The target is glutaredoxin 1 from Rickettsia prowazekii: MNKSILHTIIIYTLASCPYCIKAKALLDKKNVIYEEIEVSNLTQEEKEKFIKKSGGKSTVPQIFIDNMHVGGCDDLFNLEKEGRLDKLLEHQPKN

The starting antibody Fv, numbered sequentially along each chain, is: VH: QITLKESGPTLVKPTQTLTLTCTFSGFSLDDDVGFNSWIRQPPGKALEWLALILVDGKVYNNPSLKSRLTVTKDTSKNQVVLTMTNMDPVDTATYYCARDDTIPAFAYWGQGTLVTVSS VL: DIQMTQSPSSLSTSVGDRVTITCRASQGIIKHLAWYQQKPGKAPKLLIYEASSLQSGVASRFSGSGSGTDFTFTISSLQPEDVATYFCQQHHSLPLTFGQGTKLEIK

This is the structural model for those sequences.
């Protein structure tokens, strides 16, 4: 029996990045649970995988909802502005 | 039309605590997700960023000022408040509040208030 | 911390001249660079953000370019009202940091 479907939000960040801070503030306002990965803590191999997952982008933040690459801070906020973010988040664990 | 205005004392003595208030008009802090900041400028010198506060109330202070800064917001009064402890003559500056809706490069500024720290 | 170095520190030129000011970041900031104008006794005015994007209501004679560490601010034809100090600011990482300024005067 398939036990679970993983509903995840992953955000790749740097602590000093104000765009990461802004993106997390929106997710916090939505009361969703997300995993934060600090890119300065990644090994070289892990960083290469991160860049590949992000469509070749090495910038932060990079946001994934259910393994779909949403993009960065502007992309997340565009989804909110268009009224599409809540639908993407509807199955996420809440605080 | 969005406006910001700083208020507080213009003269403080060394070791005293400075409290400055930024009052916002033309939008509400309740649902704000923009960048709200305190920035200062000593006479004839470069601007220095002090602090950033976001809607979740989390504050990011300039580490060069250690734990001297406290920033809070009062959404009922549409205000952000800076408290800076142990003032010294080198802290003499014009203090600004500043804001942008999307990036930490600020489109909206208060007029500034000069704070002189002197015996 | 990212240090911002401007050049020159002051500049005197004639109305109608092209003005160029440079700003260098101590490490890469992509395009996260803003330019401000400040007149005596006034708050800074944002002119350019994201290295080259003109803020709403700002005259088209102002422009910016660059990426990475080296950035340029240009006034295509200097006007009398452009007498001011100009600052760059990186908006890439905390702490936010500013250049020391370039004072622009007219001969």
């Amino acid at each position: 029996m398939n036990k679970s479907i993983l509903h995840t939000i992953i955000i790749y960040t740097l602590a000093s990045c104000p765009y990461c801070i802004k993106a997390k503030a929106l997710l916090d306002k939505k009361n969703v649970i997300y995993e934060e990965i600090e890119v300065s803590n990644l090994t070289q191999e892990e960083k290469e995988k991160f860049i590949k997952k992000s469509g070749g982008k090495s910038t932060v933040p990079q946001i994934f909802i259910d393994n779909m690459h949403v993009g960065g801070c502007d992309d997340l906020f565009n989804l909110e502005k268009e009224g599409r973010l809540d639908k993407l988040l509807e199955h996420q664990p809440k605080n | 039309q969005i406006t910001l205005k700083e208020s507080g004392p213009t003269l403080v003595k060394p070791t005293q605590t400075l409290t400055l208030t930024c009052t916002f008009s033309g939008f509400s802090l309740d649902d704000d997700v923009g960048f709200n900041s305190w920035i200062r400028q000593p006479p004839g010198k470069a601007l220095e960023w002090l602090a950033l506060i976001l809607v979740d109330g989390k504050v990011y202070n300039n580490p060069s000022l250690k734990s001297r800064l406290t920033v809070t917001k009062d959404t009922s009064k549409n205000q952000v408040v800076l408290t800076m402890t142990n003032m010294d003559p080198v802290d003499t500056a014009t203090y600004y509040c500043a804001r942008d809706d999307t990036i930490p490069a600020f489109a909206y500024w208060g007029q500034g208030t000069l704070v002189t720290v002197s015996s | 911390d990212i240090q911002m170095t401007q050049s020159p520190s002051s500049l005197s030129t004639s109305v109608g001249d092209r003005v160029t000011i440079t700003c260098r970041a101590s490490q890469g900031i992509i395009k996260h660079l803003a330019w401000y104008q400040q007149k005596p006794g006034k708050a800074p005015k944002l002119l350019i953000y994201e290295a080259s994007s003109l803020q709403s209501g700002v005259a088209s004679r102002f422009s910016g370019s660059g990426s990475g560490t080296d950035f340029t601010f240009t006034i295509s034809s200097l006007q009398p009202e452009d007498v001011a100090t100009y600052f760059c600011q990186q908006h890439h990482s905390l702490p936010l940091t500013f250049g020391q300024g370039t004072k622009l005067e007219i001969k």

All structures and binding outcomes described here come from computational prediction, not measurement.

The first mutant, H:Phe35Trp with H:Thr102Ile, leaves predicted binding essentially unchanged (H: and L: mark the binder's heavy and light chains; target residues have no prefix). In CDR-H1, tryptophan rests against Pro18 and Lys22 as phenylalanine does. In CDR-H3, H:Ile102 keeps the backbone hydrogen bond to Lys22 and adds packing against Asp74, Phe77 and Lys81. Salt bridges also form to Lys22 and Lys81, but L:His91 loses its backbone hydrogen bond to Tyr19. The starting design remains the incumbent.

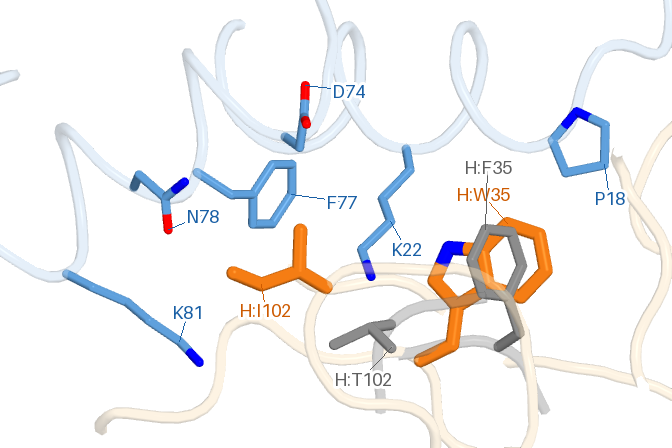
H:Thr102Ile and H:Phe35Trp with Pro18, Lys22, Asp74, Phe77 and Lys81, with old side chains gray, new ones orange and target residues blue. Dashes in these pictures mark polar contacts in a single prediction; the text goes by what most predictions agree on, which may be fewer bonds.

H:Thr102Lys with L:His92Tyr is predicted to boost binding greatly, and this mutant becomes the incumbent. Direct contacts do not explain the gain: H:Lys102 gives up the backbone bond to Lys22, and L:Tyr92 in CDR-L3 only grazes the target, like the histidine before it. Changes nearby may matter more. H:Asp100 forms a salt bridge with Lys22, H:Phe35 reaches Ile21, and L:Glu50 replaces L:His91 in hydrogen bonding to Tyr19.

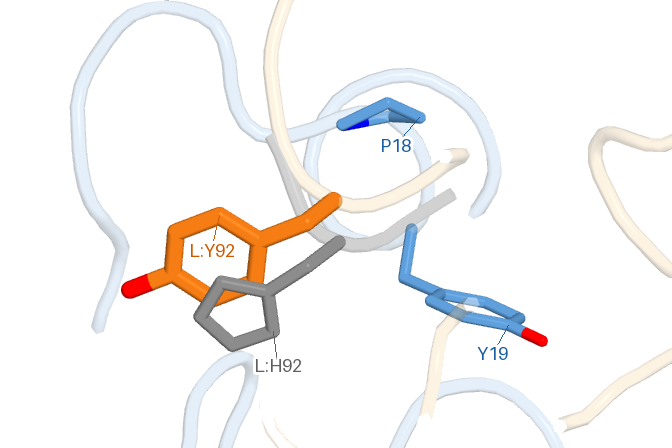
L:His92Tyr with Pro18 and Tyr19.

Predicted binding is weaker with H:Lys102Thr and H:Pro104Ile, so the incumbent stands. Isoleucine covers Pro18 and Tyr19 as proline does, but neighboring H:Ile103 loses its packing against Tyr19. Proline's rigid ring may hold CDR-H3 in a useful shape, although the two substitutions are not separated here.

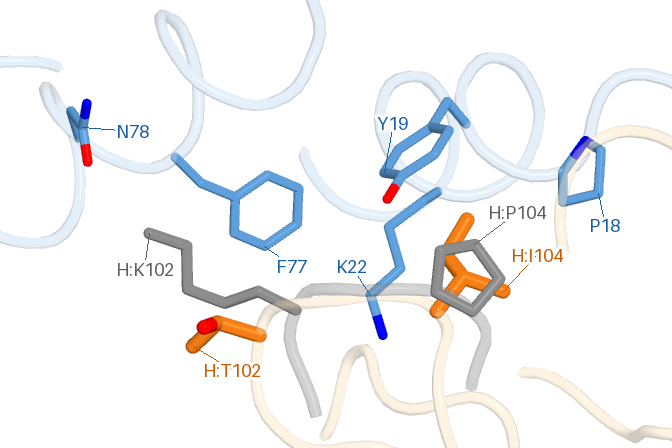
H:Pro104Ile and H:Lys102Thr with Pro18, Tyr19, Lys22 and Phe77.

H:Phe35Val with L:Tyr92Leu is predicted to impair binding severely and is discarded. The phenyl ring spans Pro18, Ile21 and Lys22, whereas the smaller valine reaches only Lys22. The pose shifts, L:Leu92 meets Leu14, and CDR-H1 loses backbone hydrogen bonds to Lys22 and Lys29. A plausible reading is that the ring helps seat the antibody on this helix.

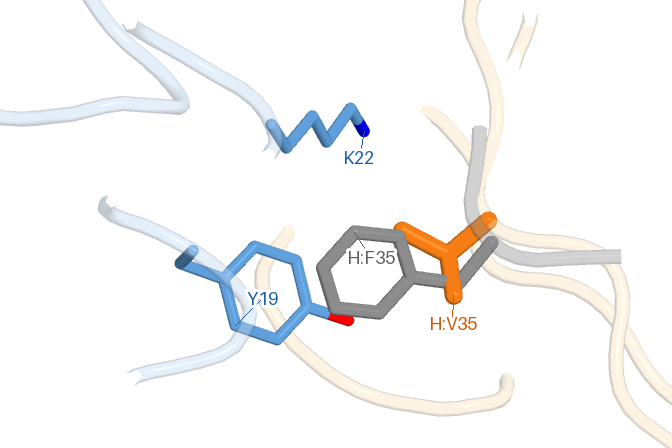
H:Phe35Val with Tyr19 and Lys22, the old binder overlaid on the new pose.

Combining H:Pro104Ile with L:His32Tyr is predicted to diminish binding, and neither is kept. In CDR-L1, tyrosine preserves histidine's packing against Tyr19, and H:Ile104 extends to Lys22. However, H:Ile103 and L:His91 stop packing against Tyr19, and L:Glu50 approaches the similarly charged Asp74. Both H:Ile104 mutants thus disturb the packing around Tyr19, which points toward a preference for proline.

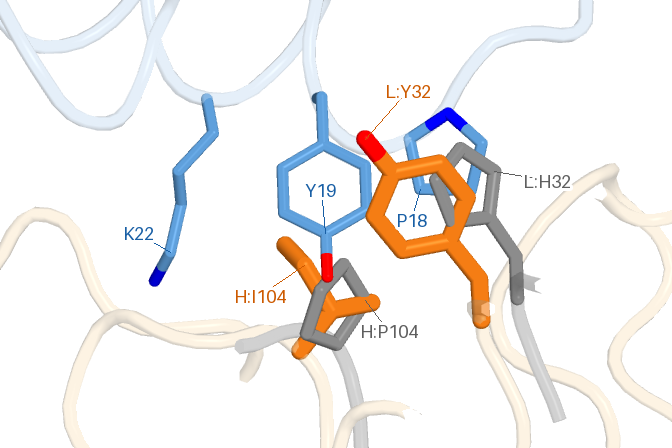
H:Pro104Ile and L:His32Tyr with Pro18, Tyr19 and Lys22.

With H:Tyr60Trp and H:Ile103Phe, predicted binding is about the same and the incumbent stays. Each larger aromatic keeps its predecessor's partner: Ile21 for H:Trp60 in CDR-H2, and Tyr19 for H:Phe103. H:Asp31 gains packing against Lys29 while H:Leu54 loses it against Ile21. Extra bulk appears tolerated but unrewarded.

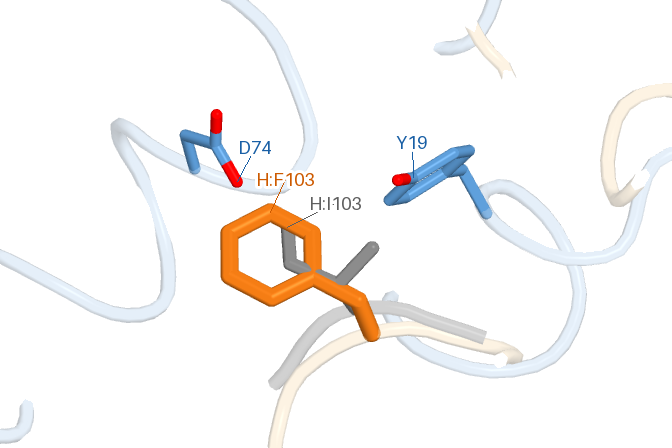
H:Ile103Phe with Tyr19 and Asp74.

H:Ile103Val with the reversion L:Tyr92His is predicted to improve binding slightly, and both are carried forward. Valine is large enough to retain the hydrophobic contact with Tyr19, and L:His92 remains at the fringe of the site. L:His91 regains a hydrogen bond to Tyr19, a possible source of the small gain that cannot be assigned to either substitution alone.

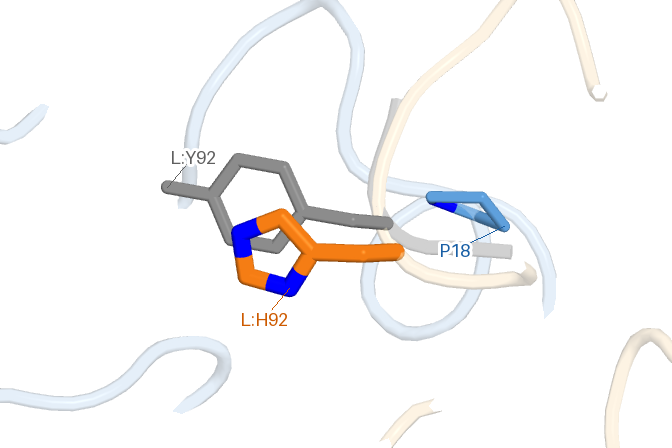
L:Tyr92His with Pro18.

The mutant carrying H:Val55Leu, H:Lys102Thr and H:Phe106Tyr has slightly stronger predicted binding and becomes the incumbent. In CDR-H2, valine makes no lasting contact, while the longer leucine reaches Lys29, whose side chain offers a nonpolar stem. H:Thr102 only brushes Lys22, as the lysine does, and neither aromatic at H:106 steadily engages the target. The leucine contact and a backbone hydrogen bond from H:Asp101 to Lys22 may both contribute.

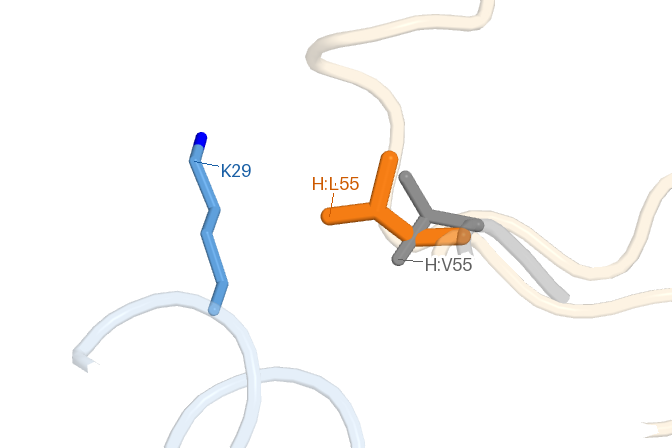
H:Val55Leu with Lys29.

H:Asp31Gln with L:Ser93Thr makes little difference to predicted binding and is not retained. Neutral glutamine in CDR-H1 forfeits the salt bridge to Lys29 but keeps the backbone hydrogen bond, suggesting that the charge is dispensable. In CDR-L3, threonine still hydrogen bonds to Ser16, now to its backbone. The bond from H:Asp101 to Lys22 is lost.

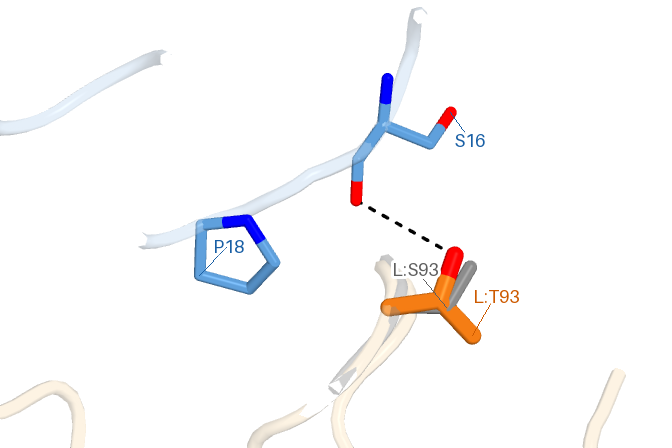
L:Ser93Thr with Ser16 and Pro18.

Together, H:Phe35Arg, L:His91Leu and L:His92Tyr are predicted to diminish binding sharply, leaving the incumbent in place. No reliable pose emerges, so the new contacts are unknown. Arginine puts a charge where phenylalanine lay against Pro18, Ile21 and the positive Lys22, and leucine cannot reproduce the side-chain hydrogen bonding of L:His91 at Tyr19. Either could be responsible. L:Tyr92 is a less likely cause, having been part of an earlier incumbent.

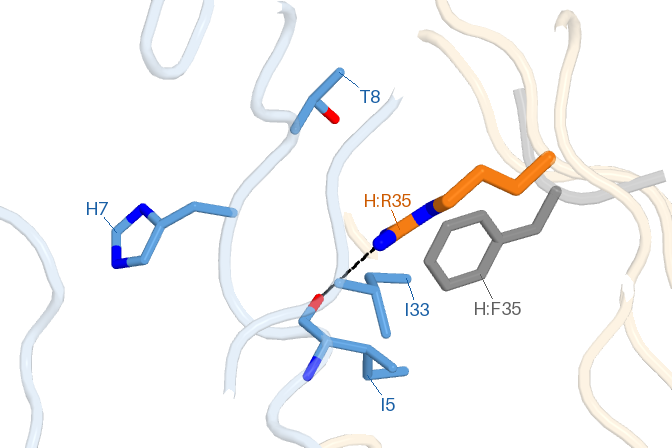
H:Phe35Arg with Ile5, His7, Thr8 and Ile33, the old binder overlaid on the new pose.

Predicted binding is slightly weaker with H:Leu55Val and L:His32Tyr, and the mutant is set aside. Shortening H:Leu55 removes its contact with Lys29, while L:Tyr32 still lies against Tyr19. Contacts elsewhere with Ser16, Lys22 and Ala25 also lapse. This fits a modest benefit from leucine, though the tyrosine may share in the decline.

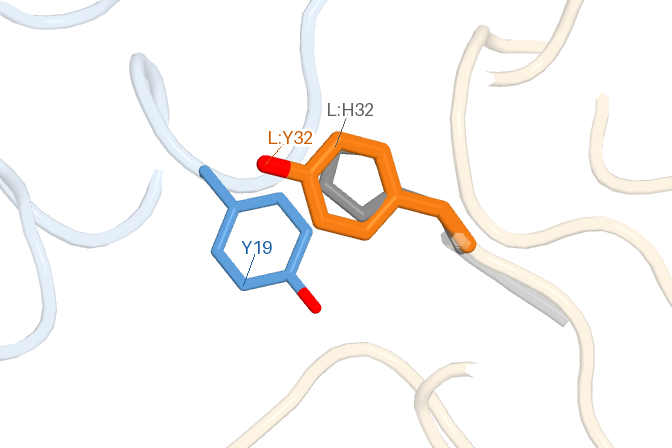
L:His32Tyr with Tyr19.

H:Phe35Arg with H:Pro104Gly is predicted to impair binding greatly and is rejected. Both original rings sit against Pro18 and Lys22. Without them the antibody adopts a different pose, in which arginine packs against Ile5 and hydrogen bonds to its backbone, while glycine scarcely reaches it. Lost nonpolar surface, a positive charge near Lys22 and a more flexible CDR-H3 could each disfavor the original site.

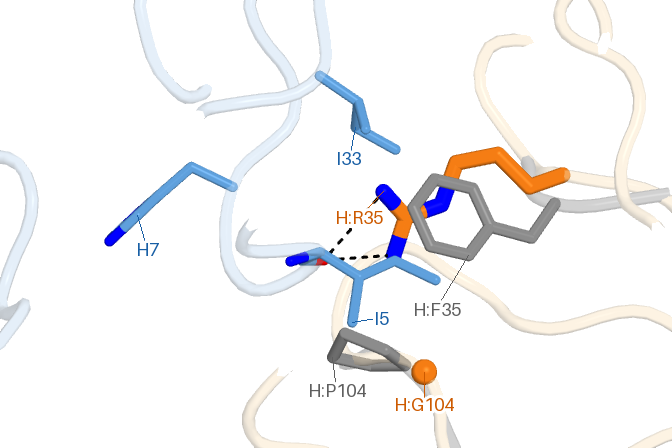
H:Phe35Arg and H:Pro104Gly with Ile5, His7 and Ile33, the old binder overlaid on the new pose.

H:Asp32Glu, H:Asp56Asn and L:Ile30Asn leave predicted binding roughly level, so the incumbent is unchanged. H:Asn56 removes a negative charge close to Asp28 but makes only marginal contact, and relieving that apparent repulsion brings no evident benefit. Before and after, H:32 has no steady partner and L:30 merely skims Thr59. H:Val33 loses its contact with Lys29.

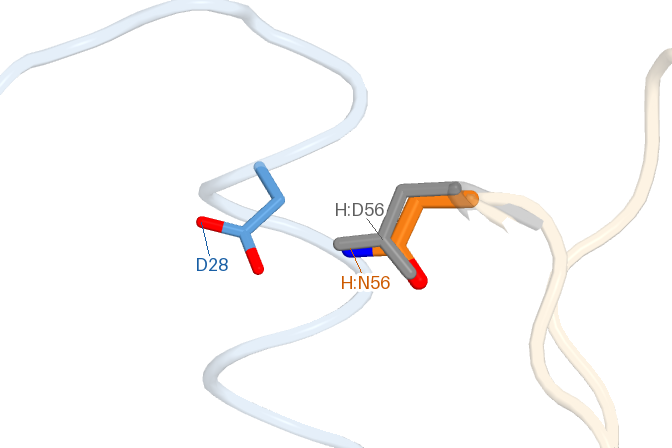
H:Asp56Asn with Asp28.

H:Asp31Tyr with H:Leu55Tyr has no clear effect on predicted binding and is not adopted. H:Tyr55 reaches farther than leucine, lying along Ala25, Asp28 and Lys29 and hydrogen bonding to the backbones of Ala25 and Lys29. H:Tyr31 keeps the backbone bond to Lys29 but loses the salt bridge, and packing of H:Pro104 against Lys22 and L:Leu94 against Ser16 disappears. These gains and losses may cancel.

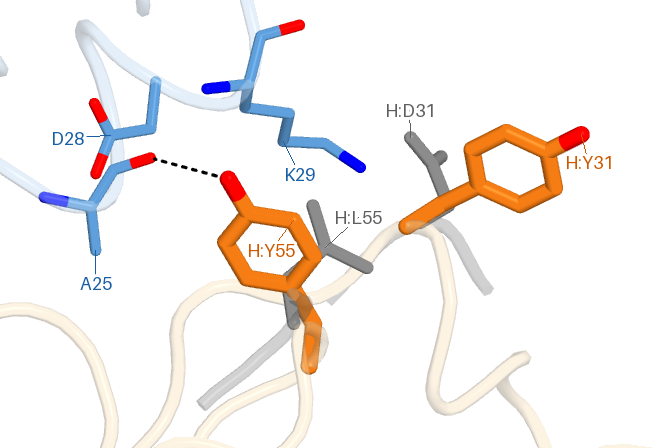
H:Leu55Tyr and H:Asp31Tyr with Ala25, Asp28 and Lys29.

With H:Val103Glu, L:His32Tyr and L:Ser93Val, predicted binding is comparable to that of the incumbent, which is retained. Glutamate exchanges valine's packing against Tyr19 for a hydrogen bond, but both it and L:Glu50 lie near the negative Asp74. L:Tyr32 maintains contact with Tyr19, while L:Val93, lacking a hydroxyl, loses the hydrogen bond to Ser16. That bond therefore seems nonessential in this combination.

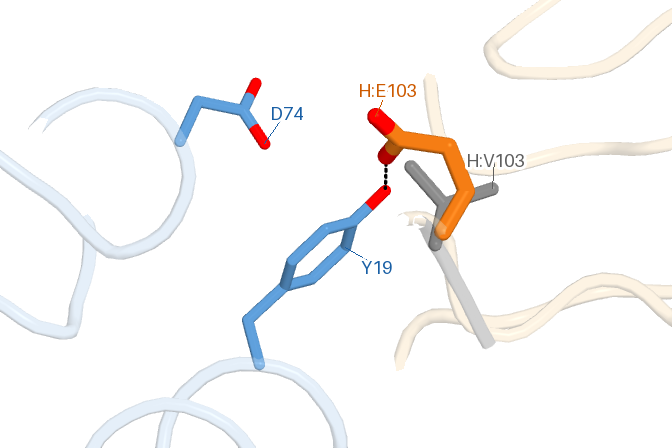
H:Val103Glu with Tyr19 and Asp74.

The best design overall is the eighth mutant: VH: QITLKESGPTLVKPTQTLTLTCTFSGFSLDDDVGFNSWIRQPPGKALEWLALILLDGKVYNNPSLKSRLTVTKDTSKNQVVLTMTNMDPVDTATYYCARDDTVPAYAYWGQGTLVTVSS VL: DIQMTQSPSSLSTSVGDRVTITCRASQGIIKHLAWYQQKPGKAPKLLIYEASSLQSGVASRFSGSGSGTDFTFTISSLQPEDVATYFCQQHHSLPLTFGQGTKLEIK

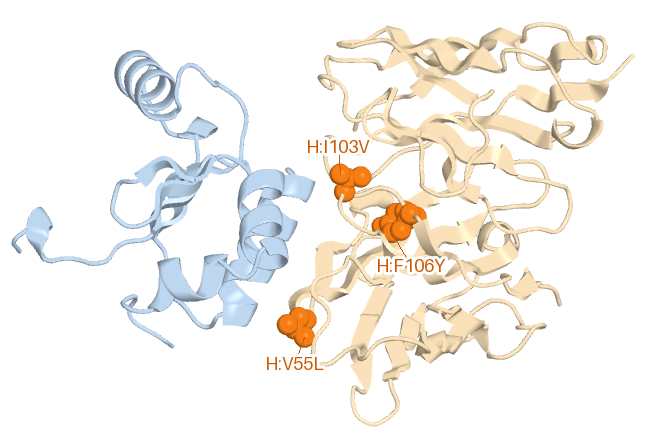
The final complex, with the target pale blue, the binder pale orange and side chains that differ from the start as orange spheres.

Its predicted binding is far stronger than that of the starting design, from which it differs by H:Val55Leu, H:Ile103Val and H:Phe106Tyr. Both substitutions from the largest step forward have reverted, so neither appears necessary in this background. Contacts that arose with them persist: H:Asp100 with Lys22, H:Phe35 with Ile21, and L:Glu50 with Tyr19.

The predictions favor a binder that covers the helical patch of Pro18, Tyr19, Ile21 and Lys22. This calls for an aromatic ring at H:35, proline at H:104, and nonpolar or aromatic side chains at H:54, H:60 and L:94. In the best model, H:Asp100 pairs with Lys22, and Tyr19 is enclosed by H:Val103 and L:His32, with hydrogen bonds from L:Glu50 and L:His91. At the edges, the L:Leu94 backbone bonds to Ser16, and a side chain at H:55 long enough to reach Lys29 may help modestly. H:31, H:93, H:102 and H:103 accept varied chemistry, and added bulk or contacts do not reliably improve predicted binding. Although no substitution is tested alone, the predictions argue against a small or positively charged residue at H:35 and against replacing H:Pro104.